A minibinder against a mycobacterial hydrolase, mutant by mutant

The target is 2-hydroxy-6-oxo-6-phenylhexa-2,4-dienoate hydrolase from Mycobacterium.

Target sequence: MGNSLGGGTAVRFALDYPARAGRLVLMGPGGLSINLFAPDPTEGVKRLSKFSVAPTRENLEAFLRVMVYDKNLITPELVDQRFALASTPESLTATRAMGKSFAGADFEAGMMWREVYRLRQPVLLIWGREDRVNPLDGALVALKTIPRAQLHVFGQCGHWVQVEKFDEFNKLTIEFLGGGR

Starting binder: SDYIKDLILFGDFYTAMMEYMDENEPGEYTLTANEDGSILTMKREDGDQKIVVDFNTNTVEIR

All structures and effects on binding described here are computed, not measured.

The first mutant, G11R, is predicted to leave binding essentially unchanged. G11, in the binder's first helix, only grazes the target's F37, whereas arginine is long enough to lie against the ring. Binder F10 also picks up target K144. The added contact brings no clear benefit, and the starting design remains the reference, the best design so far.

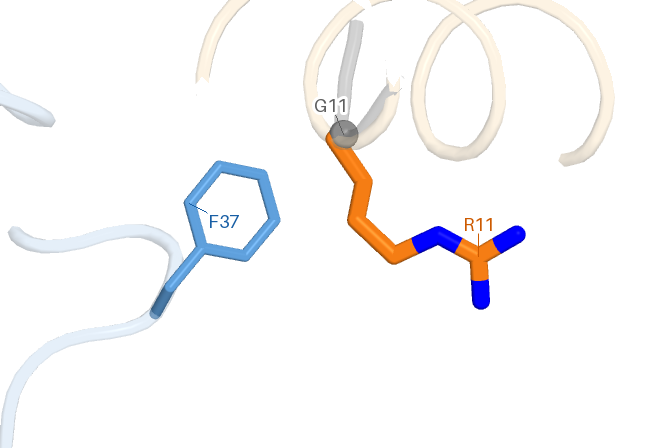
G11R beside target F37, with the old side chain in gray, the new one in orange and target residues in blue. Dashes in these pictures mark polar contacts in a single prediction; the text follows the consensus of the predictions, so the two can differ.

Y29I is predicted to diminish binding sharply. Y29, on the binder's first strand, pairs its backbone with target V153 and rests its side chain on the same residue. Isoleucine keeps both interactions, so the local contacts do not explain the drop. Elsewhere the interface shifts, with binder F10 leaving target F37 and binder M21 leaving target L136. The large ring may help hold the binder's helix and strand in position.

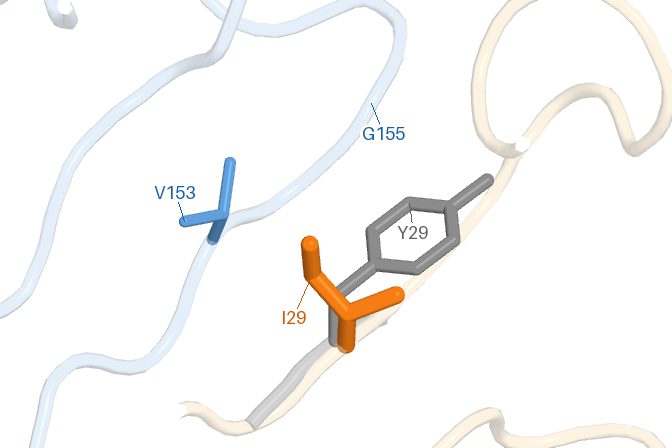
Y29I with target V153 and G155.

With F10V/P26H, predicted binding is diminished. In the binder's helix, F10 spreads across a hydrophobic patch made of the target's L36, F37, L140 and V141, while valine only just reaches L36 and F37. In the loop after the helix, histidine turns the proline's glancing contact into hydrogen bonds with target Q156 and K165. Uncovering the patch is a plausible cost, but either replacement could contribute.

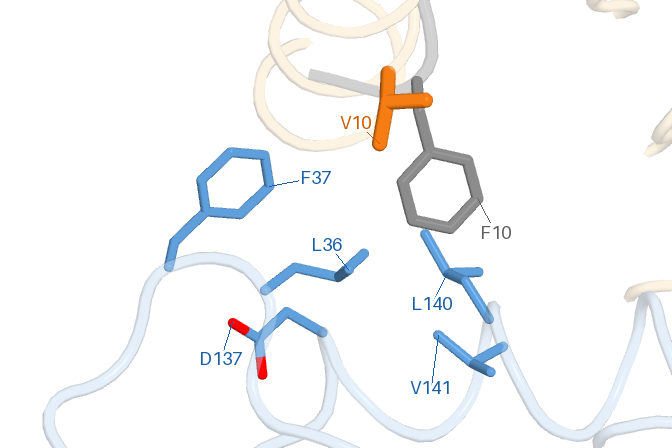
F10V with target L36, F37, D137, L140 and V141.

The pair L31R/G37Y is predicted to diminish binding severely, and the mutant cannot be placed on the target with confidence. In the reference, the binder's strand residue L31 sits among target L143, L151 and V153 and makes a backbone hydrogen bond to L151. Binder G37, in a loop, hydrogen-bonds through its backbone to target K144. Arginine would bring a charge into a greasy site, and tyrosine could distort a loop that relies on glycine, though the two effects cannot be separated.

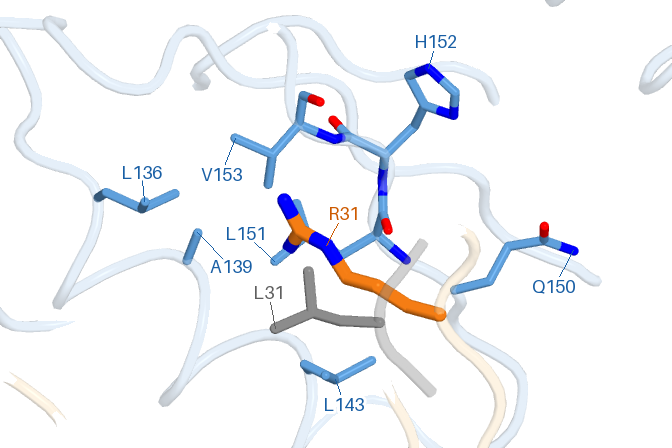
L31R, laid onto the earlier design's pose, with target L136, L143, L151, V153 and their neighbours.

P26Y is predicted to diminish binding. Tyrosine leans on target Q156, which the proline hardly reaches, and the binder's L7 and F10 gain contact with target F37 and K144, respectively. These gains do not account for the result. Both mutants that remove this proline fare worse despite touching Q156 more, so its rigidity may matter for the turn from helix to strand.

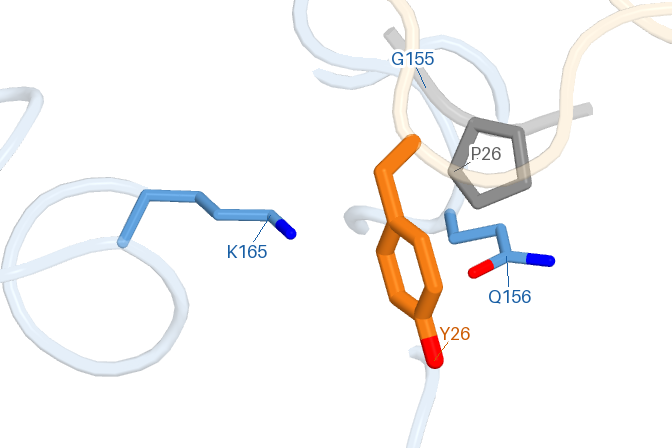
P26Y with target G155, Q156 and K165.

For F13W/L40F, the prediction is diminished binding. F13 in the binder's helix lies against target L140, and tryptophan fails to keep any steady hold on the target. On the binder's second strand, phenylalanine at 40 reaches target L140, L143 and K144, where leucine only brushes L143. Two enlarged side chains may be competing for the space near L140, but neither is tested alone.

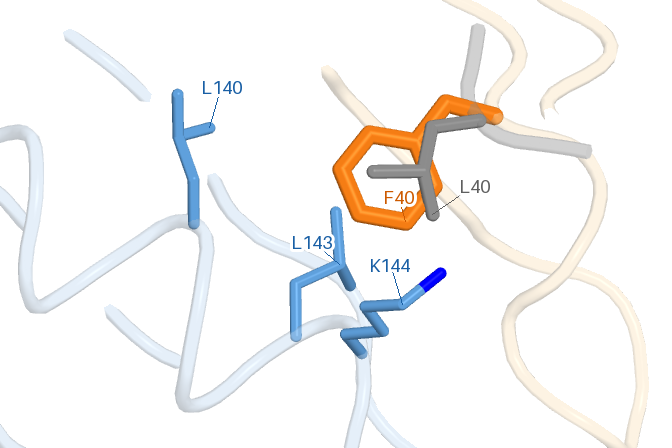
L40F with target L140, L143 and K144.

E28L/F55S is predicted to diminish binding greatly, leaving no reliable model of the complex. In the reference, the binder's strand residue E28 hydrogen-bonds to target H152 and lies along H152 and F154, while its loop residue F55 rests against target K144. Leucine would remove a like charge near target E168, but it cannot make the side-chain hydrogen bond, and serine gives up the aromatic ring. Either loss, or both, could be responsible.

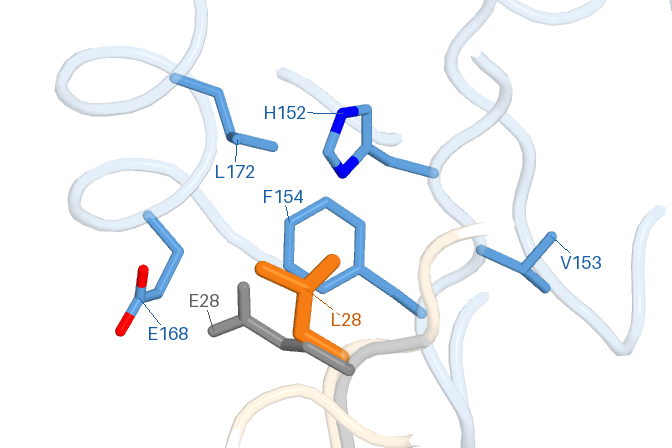
E28L with target H152, V153, F154, E168 and L172.

T30I/E45V is predicted to boost binding. Neither new side chain does much at the interface. Isoleucine on the binder's first strand skims target L151 and H152, much as threonine does, and valine in the loop touches H152 less than glutamate does. The differences lie elsewhere: binder E25 forms a salt bridge with target R129, the backbone of binder M18 hydrogen-bonds to the same arginine, and F10 trades target F37 and V141 for K144.

The benefit may therefore be indirect, perhaps because two branched hydrophobic residues steady the binder's sheet and its surroundings. Neither can be credited alone. Both are carried forward, and this mutant becomes the reference.

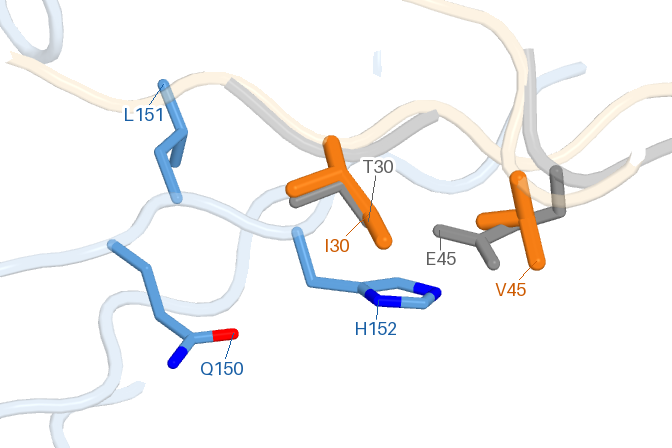
T30I/E45V with target Q150, L151 and H152.

G11R, now added to T30I/E45V, is predicted to boost binding. As before, arginine lies against target F37, which glycine scarcely touches. This time binder F10 recovers target V141 and binder M21 regains target L136, although the new bonds from E25 and M18 to target R129 disappear.

Arginine also suits a helix better than glycine, but that is equally true in the starting design. One possible reason for the different outcome is that F10 has left F37 in this background, making another partner for that ring more valuable. G11R is kept, and G11R/T30I/E45V is the new reference.

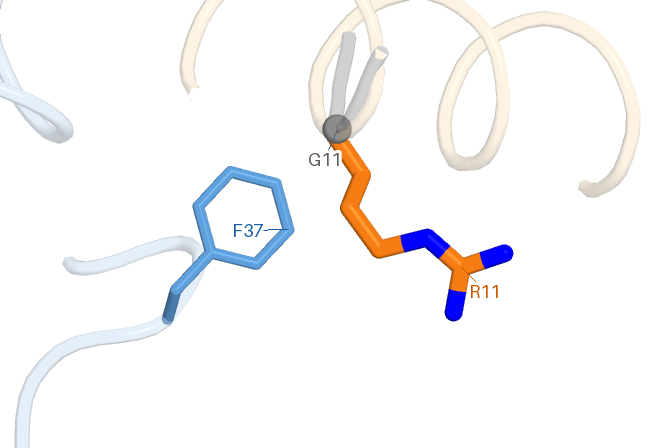
G11R, on the T30I/E45V background, with target F37.

On its own, F55V is predicted to diminish binding strongly. The phenylalanine in this binder loop reaches target K144, and valine has no lasting contact with the target. Binder L7 also comes away from target F37, and binder M18 from target R129. A ring probably offers the lysine's long hydrocarbon stem a surface that a short side chain cannot, which would fit the earlier result with serine here.

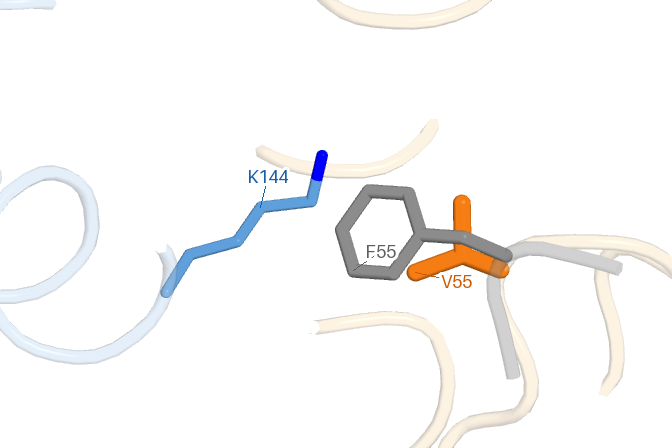
F55V with target K144.

Predicted binding diminishes with F10Y/Y29H. Tyrosine at 10 keeps the phenylalanine's contacts with target L36, L140, V141 and K144, though it brings a hydroxyl to a largely nonpolar patch. Histidine at 29 preserves the backbone pairing with target V153 but loses the side-chain contact. Together with Y29I, this suggests that position 29 prefers its large tyrosine ring, although F10Y may share the cost.

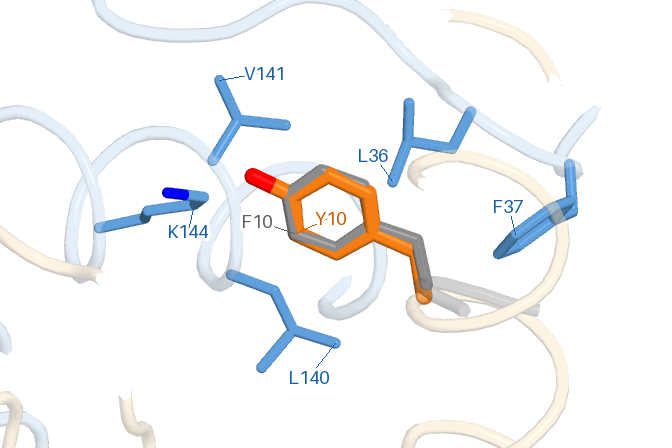
F10Y with target L36, F37, L140, V141 and K144.

F13I is predicted to diminish binding markedly. Isoleucine only grazes target L140, which phenylalanine meets directly, and nearby helix contacts loosen as well: binder L7 loses target F37, and binder F10 loses target V141. Since the bulkier tryptophan also fails to hold L140, the position seems to need the particular shape of phenylalanine, and hydrophobicity alone is not enough.

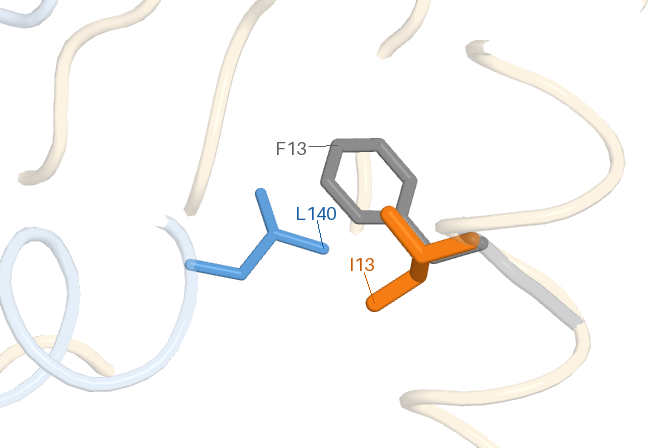
F13I with target L140.

Y14F, which removes only a hydroxyl, is predicted to diminish binding. The binder's helix residue Y14 lies against target F37, D137 and L140. Phenylalanine keeps all of these and adds L136, but the binder's L7, F10 and M21 lose target F37, V141 and L136, respectively. The hydroxyl may suit the polar surroundings of D137, although no hydrogen bond is seen and this remains a guess.

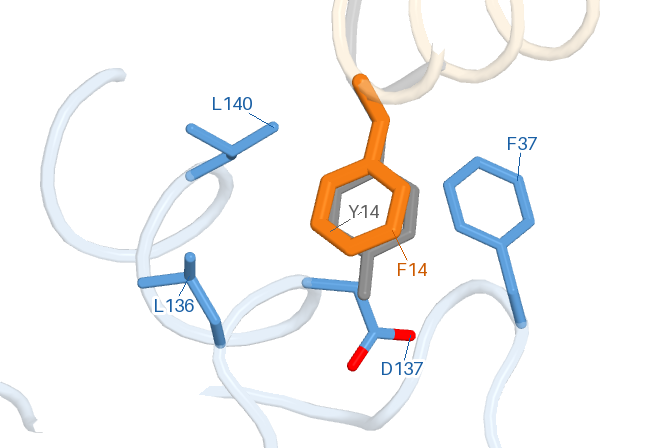
Y14F with target F37, L136, D137 and L140.

A large drop in binding is predicted for A33I. The alanine, on the binder's first strand, fits against target L143, whereas isoleucine meets K144 instead. Binder L31 loses its own contact with L143, and binder L40 loses K144. There appears to be room for little more than a methyl group here, so the larger side chain probably pushes its neighbours off the target.

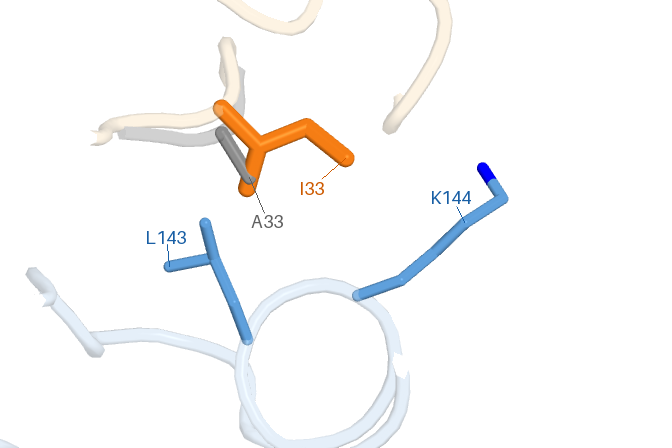
A33I with target L143 and K144.

F55W is predicted to diminish binding, though less than F55V. Tryptophan keeps the contact with target K144, but along the binder's helix L7, F10 and M21 slip off target F37, V141 and L136. An aromatic ring seems to preserve part of what this position contributes, while the extra bulk may disturb the way the binder sits.

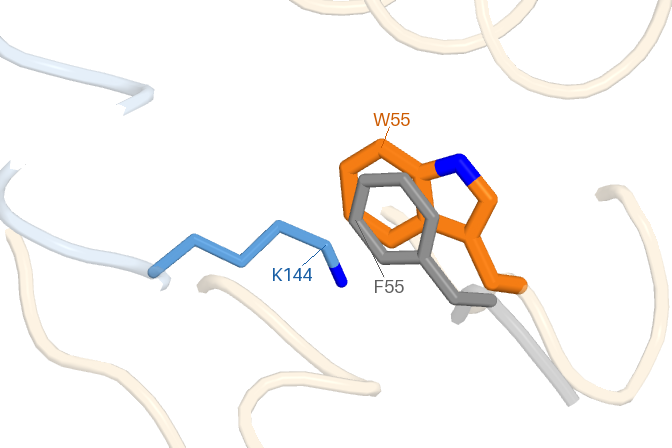
F55W with target K144.

The best design overall is G11R/T30I/E45V, which has a confidently modelled interface and is predicted to bind better than the starting design.

Final binder: SDYIKDLILFRDFYTAMMEYMDENEPGEYILTANEDGSILTMKRVDGDQKIVVDFNTNTVEIR

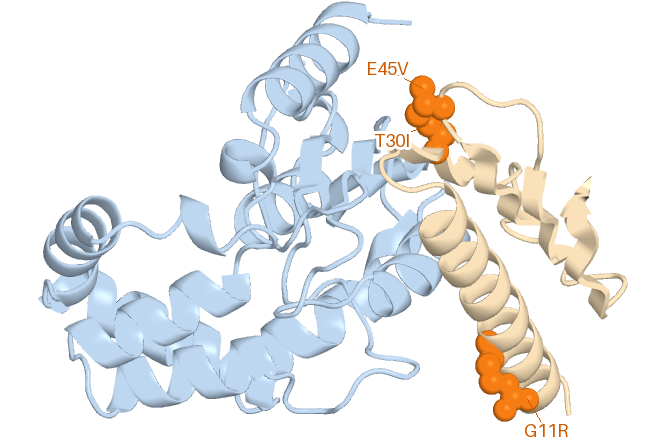
The whole final complex, with the target in pale blue, the binder in pale orange and the side chains that differ from the start as orange spheres.

The predictions favor a binder that covers the target's hydrophobic surface with a helix and pairs a strand with the target's own. On the helix, they favor phenylalanine at 10 over target L36, L140 and V141, phenylalanine at 13 against L140, and tyrosine at 14 by F37 and D137. Arginine at 11 against target F37 helps once I30 and V45 are present. Binder M17 and M21 cover target L136, and binder D22 forms a salt bridge with target R129, though none of these is varied.

On the strand side, the binder's G27, Y29 and L31 make backbone hydrogen bonds to target G155, V153 and L151. The favored side chains are tyrosine at 29 and a small alanine at 33 against target L143, with proline at 26 leading into the strand and phenylalanine at 55 meeting target K144. The binder's E28, L31 and G37 also look worth keeping, though they are replaced only in double mutants.

The predictions argue against shrinking or enlarging the well-fitted aromatic residues, crowding position 33 and, more tentatively, burying a charge at 31. Extra contacts alone are a poor guide: several mutants that add them are predicted to bind worse, while the helpful T30I/E45V pair lies at the fringe of the interface.